Nanobody design against a Halomonas short-chain dehydrogenase/reductase

The target was the short-chain dehydrogenase/reductase SDR from Halomonas sp. HAL1.

Target sequence: MLLERGESVCIWDLNPPVYELSVMDEVFYIKTDVTDSDQVSSAVSETIDRFEKIDVLINNAGILGKVGSIEILEENEWDRVLNINLKSAYLTIKRSSPYIRKSTSGRIVNVASVAGKEGNINMSAYSASKAGLIGLTKSVAKELANSGVLVNAITPALTKTSLLKGMTGSAMEVSEKLIPLNRLAEPNEIAAMICWLSSVECSFSTGAVFDVSGGRASS

Starting nanobody, numbered sequentially along the chain: QVQLVESGGGLVQAGGSLRLSCAASGFTSPPIMAWWYRQAPGKEREWVAAISLGSGRTWYADSVKGRFTISRDNAKNTVYLQMNSLKPEDTAVYYCNVMAQSSELEYRNYWGQGTQVTVSA

Backbone model:
């Protein structure tokens, strides 16, 4: 997904890819906890050793966290959501940006959420983490502007029905139903927008928010 | 006034074909991406196809690959969905959606009103 024109894809994740992205031209997997600074540094080094460059970074990691009111949300769950959804993007950007700045067409795409724009009831940590990711996008875009690196966010939506089922229902044994956040929209729908943002077609937009929510976001 | 108008829907027998059109007007900057979605009665809206309006690159949902083709004619500001080998399961209201700039640092989706496609057995 990162690369369409014979470029290679490197995946940094705790789990190996099981998704259609794993069948792209050249896919290399590095087991990485993206909330761990040393593991992110090692993953960048290994990616550079293999491909000699990094042109595009996509921050698509995320969890919804436990649904519940602000009064019952445990601090360790708050920390876990922010670490996975927000700190990970900070770490990957921090360690990758020196290499991305060397690219003639560097791109950073952060997958945020409509919840980061509007807030979702009983999802305060998630909403905060995704709002923070939008802010991080805008800040880094300004820092990298002189390098020609474009930094943008996409805000996919969750449906009310899918959100409630994913959070209050029991774990389902059907593989298609055990889906982390952002998989509630069709993967190819969001992937098309990510591909556009990663490509040379995106030639002017930086620090922008691309709302793929179907019109649910107010801004 | 931003406007998307779908047309080309109708009743067709299984195995038949239809071509949907989505005419865009009123945008201050050209849309960058377009999608087709569909919604059957009592079901959630589902994505069907996408196209980059600049490059023409396309993406398809698995349920329609090989049968549907999304295309565009930028001179007419129009996006098309060619639907071949139609099945009763394709019966739905089909919606066009485009991504366009809404302000300096904001892009958003804009939706048409939908056009009904009915595929009889």
């Amino acid at each position: 997904m990162l690369l369409e024109r014979g470029e290679s894809v490197c995946i940094w994740d705790l789990n190996p890819p099981v998704y259609e992205l794993s069948v792209m031209d050249e896919v290399f997997y590095i087991k990485t906890d993206v909330t761990d600074s040393d593991q992110v540094s090692s993953a960048v080094s290994e990616t550079i050793d293999r491909f000699e460059k990094i042109d595009v970074l996509i921050n698509n990691a995320g969890i919804l966290g436990k649904v519940g009111s602000i009064e019952i949300l445990e601090e360790n769950e708050w920390d876990r959501v922010l670490n996975i959804n927000l700190k990970s993007a900070y770490l990957t950007i921090k360690r990758s940006s020196p290499y991305i700045r060397k690219s003639t067409s560097g791109r950073i795409v952060n997958v945020a959420s409509v919840a980061g724009k509007e807030g979702n009831i009983n999802m305060s940590a998630y909403s905060a983490s995704k709002a923070g990711l939008i802010g991080l996008t805008k800040s880094v875009a300004k820092e990298l502007a002189n390098s020609g690196v474009l930094v943008n966010a996409i805000t996919p939506a969750l449906t009310k029905t899918s959100l409630l089922k994913g959070m209050t229902g029991s774990a389902m044994e059907v593989s298609e139903k055990l889906i982390p956040l952002n998989r509630l929209a069709e993967p190819n729908e969001i992937a098309a927008m990510i591909c556009w943002l990663s490509s040379v077609e995106c030639s002017f937009s930086t620090g922008a928010v691309f709302d793929v929510s179907g019109g649910r976001a107010s801004s | 006034q931003v406007q998307l108008v779908e047309s080309g829907g109708g009743l067709v027998q299984a195995g038949g074909s239809l071509r949907l059109s989505c005419a865009a007007s009123g945008f201050t900057s050209p849309p960058i991406m377009a999608w087709w979605y569909r919604q059957a009665p009592g079901k959630e809206r589902e994505w069907v196809a996408a196209i980059s309006l600049g490059s023409g690159r396309t993406w398809y949902a698995d349920s329609v690959k090989g049968r549907f083709t999304i295309s565009r004619d930028n001179a007419k500001n129009t996006v098309y969905l060619q639907m071949n080998s139609l099945k009763p399961e394709d019966t739905a209201v089909y919606y066009c959606n485009v991504m366009a700039q809404s302000s300096e640092l904001e892009y958003r989706n804009y939706w048409g009103q939908g056009t009904q496609v009915t595929v009889s057995a």

All structures and outcomes described here were computed, and none was measured in an experiment.

The first variant changed the binder's Glu106 to Tyr in CDR3, where the glutamate formed a salt bridge with target Lys117. It scored level with the starting design and was not kept. The tyrosine hydrogen-bonded to target Lys138 and lay against Val209, while framework contacts shifted around target Gly214. These new contacts may have offset the lost salt bridge.

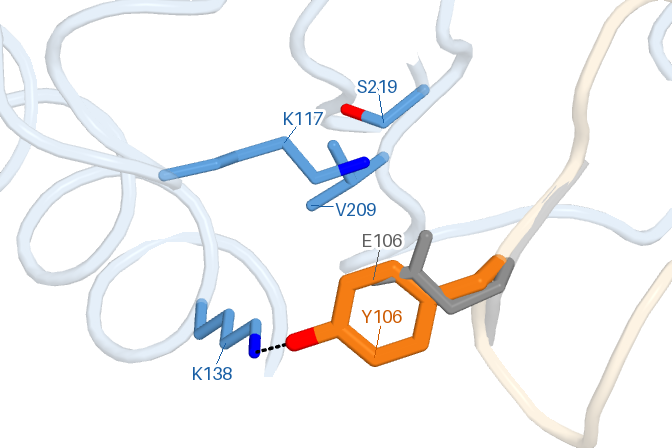
Glu106 to Tyr near target Lys117, Lys138 and Val209, with the old side chain gray, the new one orange and target residues blue. Only one of the repeated predictions is pictured each time, with dashes for its possible hydrogen bonds; the text counts only contacts that most of the models share.

In CDR1, binder Ile32 rested against target Trp196 and Phe210. Mutating Ile32 to Leu was predicted to be harmless, though no improvement. Leucine kept the Trp196 contact but lost Phe210, and binder Tyr107 lost its hydrogen bond to target Ser205. Neither lost contact appeared essential.

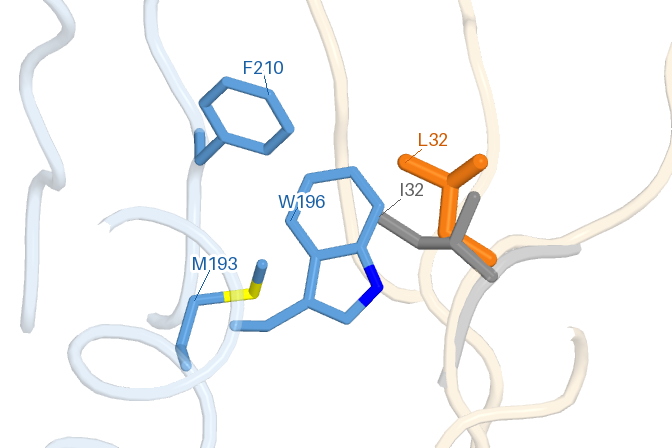
Ile32 to Leu, with target Met193, Trp196 and Phe210.

Next came Tyr107 to Glu in CDR3. The binder's tyrosine lay against target Ala208 and Phe210, hydrogen-bonded to Ser205, and paired its backbone with Val209 and Asp211 on a target strand. The variant severely underperformed the starting design in silico and was dropped. It could not be placed reliably on the target, so its contacts were unknown. Replacing an aromatic ring with a carboxylate on this largely nonpolar surface was probably costly.

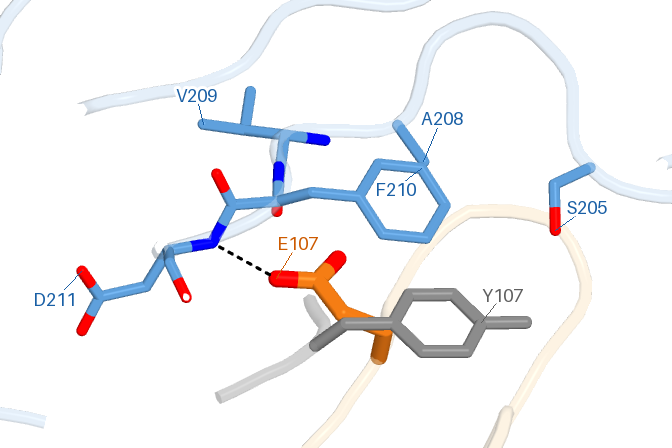
Tyr107 to Glu, with target Ser205 and Ala208 through Asp211.

Binder Arg57, in CDR2, touched target Glu4 and formed a salt bridge with it. With Arg57 mutated to Lys, the design scored about the same, and the arginine stayed. Lysine kept the positive charge but made no consistent target contact, suggesting that this salt bridge contributed little.

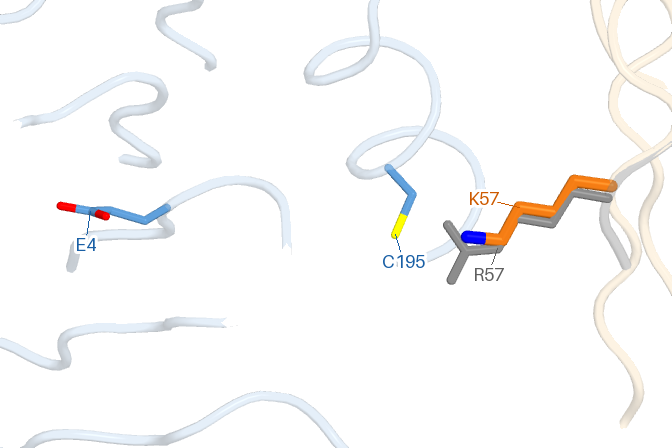
Arg57 to Lys, with target Glu4 and Cys195.

Another CDR2 mutation, Gly54 to Lys, replaced a binder residue that only grazed target Glu201. It was predicted to be harmless but brought no gain and was set aside. The lysine leaned on Glu201 and hydrogen-bonded to its backbone, while binder Ser55 lost its own backbone hydrogen bond to that residue. One interaction seemed to have been traded for another.

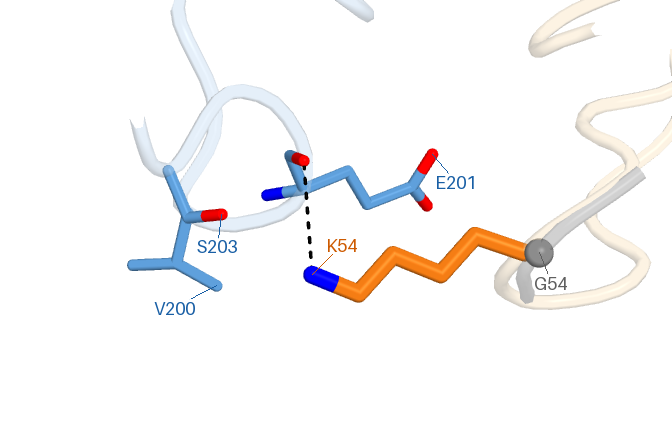
Gly54 to Lys, with target Val200, Glu201 and Ser203.

In CDR3, binder Asn109 made only faint contact with the target stretch from Asp211 to Gly214. The variant taking Asn109 to Gln outperformed the starting design in silico and became the best design so far. Glutamine settled against target Val212 and hydrogen-bonded to the backbone of Gly214, although binder Met99 lost contact with Val212. The extra methylene probably let the amide reach a partner that asparagine could not engage well.

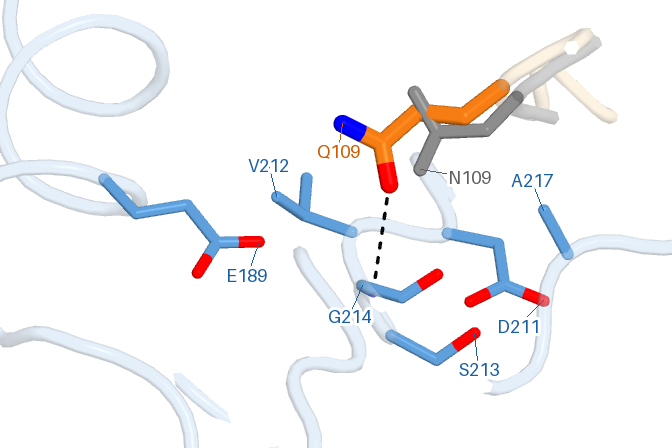
Asn109 to Gln, with target Asp211 through Gly214.

With Gln109 in place, the next variant changed binder Ile32 to Val, shortening the side chain that touched target Trp196 and Phe210. It scored on a par with the best design so far and was not adopted. Like leucine, valine retained only Trp196. Binder Trp35 also exchanged a hydrogen bond to the backbone of target Glu189 for packing against that residue. A modest aliphatic group seemed sufficient at position 32.

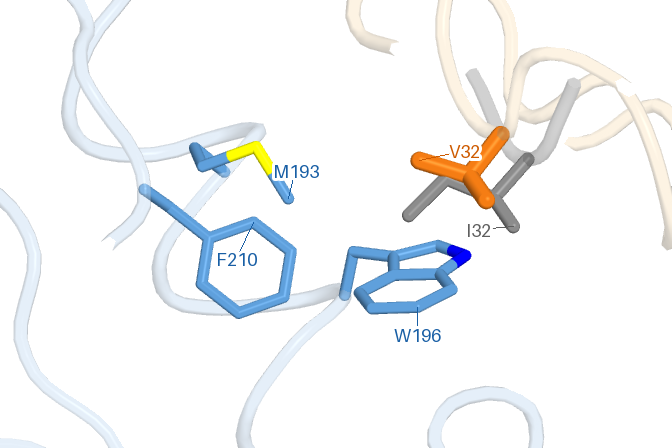
Ile32 to Val, with target Met193, Trp196 and Phe210.

Binder Tyr110, in CDR3, had no persistent contact with the target. Changing Tyr110 to Ile was predicted to be harmless, and the best design so far stood. Isoleucine found no lasting partner either, consistent with a position outside the working interface.

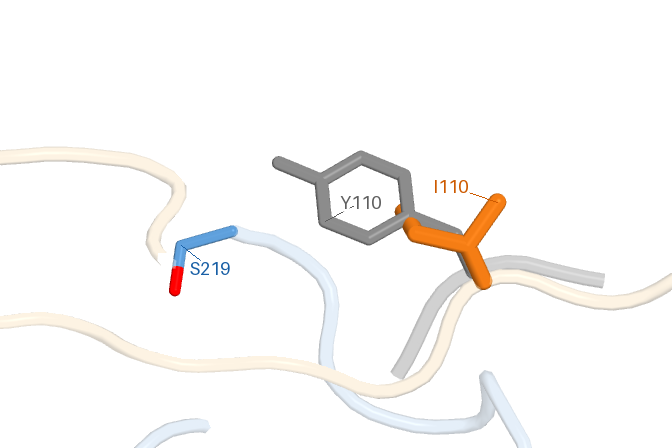
Tyr110 to Ile, with target Ser219.

The mutation Arg108 to His altered a CDR3 residue that, in the best design so far, just brushed target Asp211. The variant performed comparably in silico and was not retained. Histidine met Asp211 equally lightly, so the arginine's charge was probably doing little there.

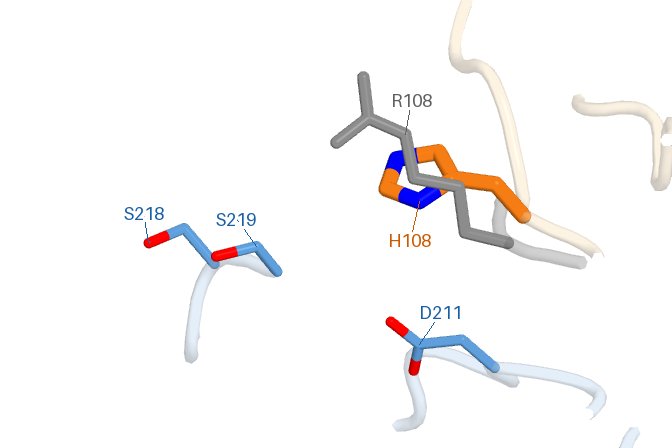
Arg108 to His, with target Asp211, Ser218 and Ser219.

Binder Gln109 touched target Val212 and hydrogen-bonded to the backbone of Gly214. Mutating Gln109 to His gave a variant that scored below the best design so far, so glutamine remained. The ring lay against both target residues but did not make the hydrogen bond. Binder Met99 regained Val212, while binder Trp35 lost its contact with target Met193 and its bond to the Glu189 backbone. Together with the asparagine result, this suggested that the position needed glutamine's reach and flexible hydrogen-bond donor.

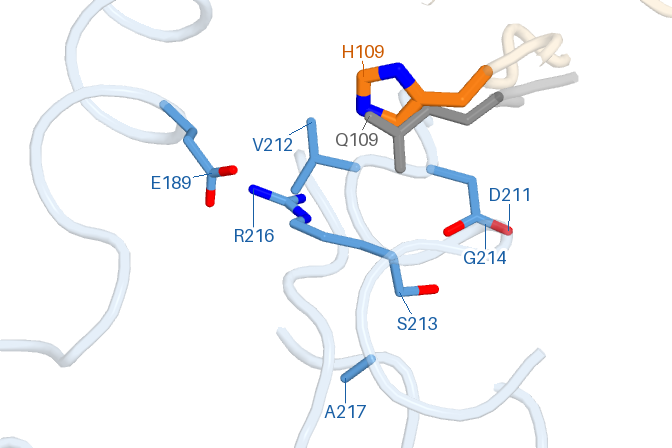
Gln109 to His, with target Glu189, Val212 and Gly214.

In CDR2, binder Ser52 hydrogen-bonded to target Glu201. Changing Ser52 to Asp was predicted to be harmful, and the mutation was discarded. Aspartate touched target Trp196 but put a negative charge beside Glu201. Binder Ser55 lost its hydrogen bonds to that glutamate, and binder Trp35 lost its bond to target Glu189. A distant new salt bridge, from binder Glu44 to target Lys160, did not compensate. Charge repulsion plausibly added to the cost of a larger side chain.

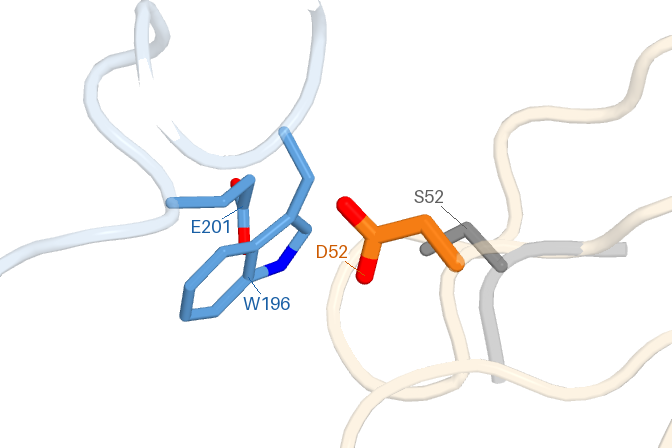
Ser52 to Asp, with target Trp196 and Glu201.

Mutating binder Ser52 to Lys replaced the hydroxyl bonded to target Glu201 with a long, positive side chain. This variant underperformed the best design so far in silico and was not kept. Lysine did form a salt bridge with Glu201 and touched target Trp196. However, binder Ser55 no longer nestled against Glu201, and the contacts of binder Trp35 and Trp47 with target Glu189 were rearranged or lost. Complementary charge was apparently not enough, perhaps because the space was tight.

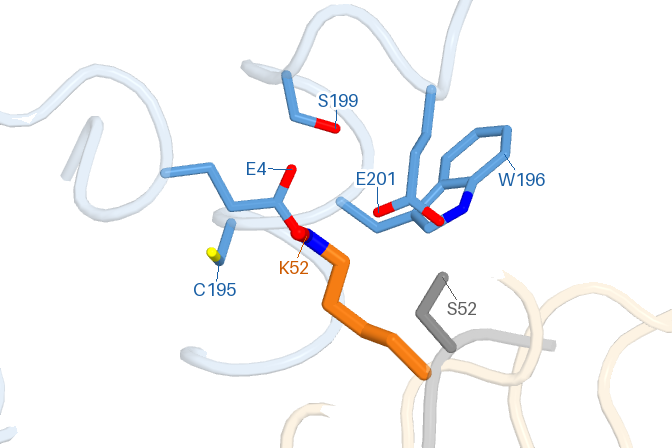
Ser52 to Lys, with target Trp196, Ser199 and Glu201.

The next variant changed binder Ser52 to Thr, adding a methyl group beside the hydroxyl that bonded to target Glu201. It scored level with the best design so far, which kept its serine. Threonine gave up the hydrogen bond and leaned on target Trp196, leaving the other contacts intact. Fitting without disturbing the neighbors seemed to matter more than that particular bond.

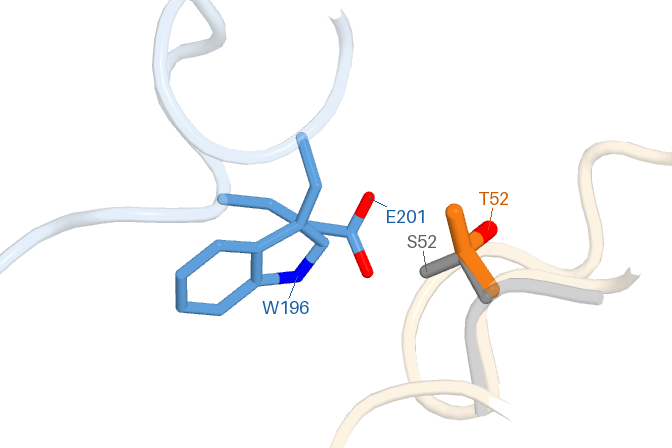
Ser52 to Thr, with target Trp196 and Glu201.

Binder Ser52 to Asn put a neutral amide in place of the same hydroxyl partner of target Glu201. The mutation was predicted to be harmful and was left out. Asparagine only skimmed target Trp196 and Glu201, and binder Ser55 lost its side-chain hydrogen bond and packing with Glu201. Charge alone therefore could not explain this position. Asp, Lys and Asn all disturbed Ser55 whereas Thr did not, suggesting that a compact side chain let the loop sit properly.

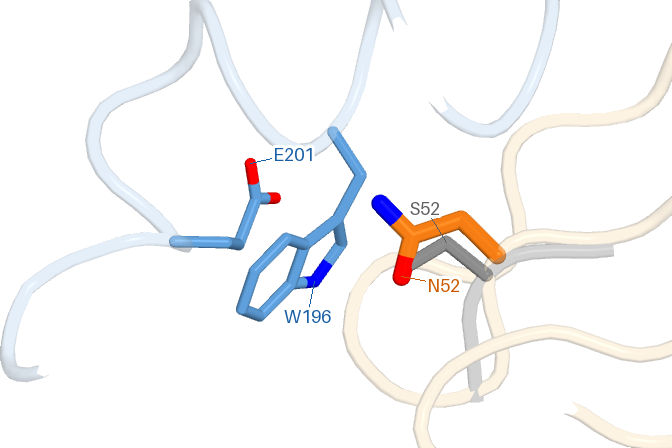
Ser52 to Asn, with target Trp196 and Glu201.

Back in CDR1, Ile32 to Trp enlarged the binder side chain that lay against target Trp196 and Phe210. The variant scored far below the best design so far and was rejected. The indole kept both partners and also reached target Leu197 and Phe204, but binder Met33 lost target Ala192 and Met193, and binder Trp35 lost its bond to the Glu189 backbone. Contacts also shifted at binder Glu44 and Trp59. Since Leu and Val were tolerated, the bulky ring probably pushed neighboring residues off the target helix.

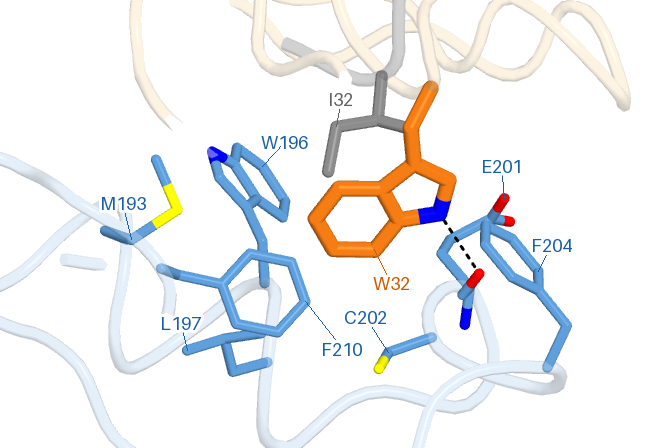
Ile32 to Trp, with target Met193, Trp196, Leu197, Phe204 and Phe210.

Binder Tyr107 to Ala removed the ring that touched target Ala208 and Phe210, along with the hydroxyl bonded to Ser205. It underperformed the best design so far in silico, and tyrosine was retained. Alanine preserved the backbone pairing with target Val209 and Asp211 and still touched Phe210, but lost Ala208 and Ser205. The Ser205 bond had disappeared without penalty in the Leu32 variant, so the missing ring was the likelier cause, an explanation that also fitted the glutamate result.

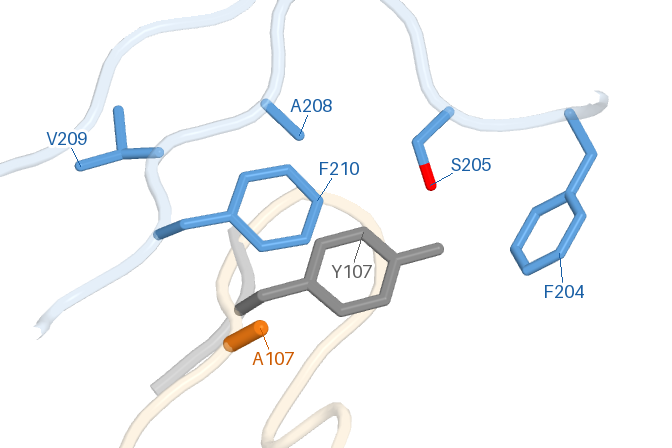
Tyr107 to Ala, with target Phe204, Ser205, Ala208, Val209 and Phe210.

In CDR2, binder Ser55 lay against target Glu201 and hydrogen-bonded to it through both backbone and side chain. Mutating Ser55 to Tyr was predicted to be helpful, and the variant became the best design so far. Tyrosine lost the side-chain bond but kept the backbone bond and the packing. Binder Gly54 gained a backbone hydrogen bond to Glu201, and binder Trp35 gained packing against target Glu189. The ring may have seated the loop more favorably, though the contacts did not establish the cause.

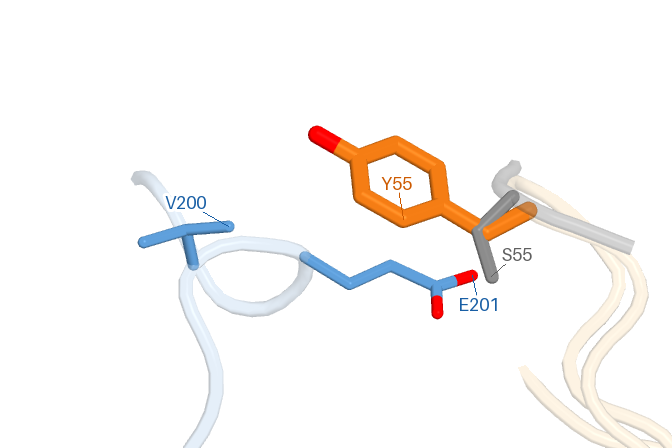
Ser55 to Tyr, with target Val200 and Glu201.

The best design overall carried Asn109 to Gln and Ser55 to Tyr. It scored far above the starting nanobody, and its interface was predicted with moderate confidence.

Final sequence: QVQLVESGGGLVQAGGSLRLSCAASGFTSPPIMAWWYRQAPGKEREWVAAISLGYGRTWYADSVKGRFTISRDNAKNTVYLQMNSLKPEDTAVYYCNVMAQSSELEYRQYWGQGTQVTVSA

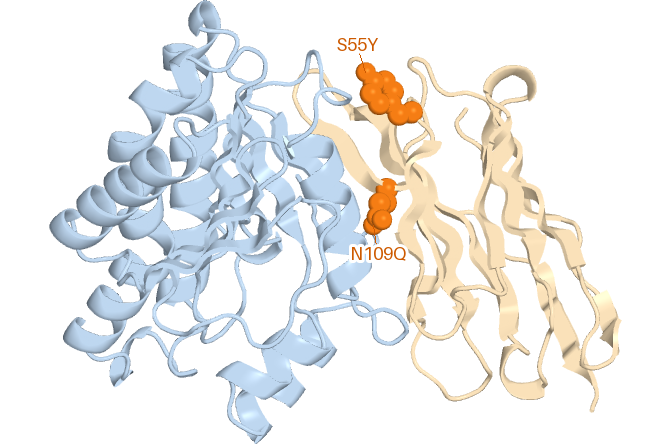
The final complex, with the target pale blue, the binder pale orange and the side chains that differ from the start as orange spheres.

The predictions favored a binder that covered the target's helical face from Asn188 to Trp196, paired with its Ala208 to Val212 strand, and held Glu201 with CDR2. Binder Met33, Trp35, Tyr37, Trp47 and Trp59 covered the helix, Met99 spanned target Met193 and Phe210, and Leu105 joined the strand pairing, although none of these was mutated. Among the tested binder positions, the predictions favored tyrosine at 107 against target Ala208 and Phe210, glutamine at 109 to reach the Gly214 backbone, and a modest aliphatic residue at 32 against Trp196. Beside target Glu201, they favored serine or threonine at binder position 52 and tyrosine at 55.

The predictions disfavored tryptophan at binder position 32, Asp, Lys or Asn at 52, Glu or Ala at 107, and histidine at 109. Positions 54, 57, 106, 108 and 110 each tolerated the one substitution tried. Added contacts or salt bridges offered no predicted benefit when they came at the expense of the neighbors' fit.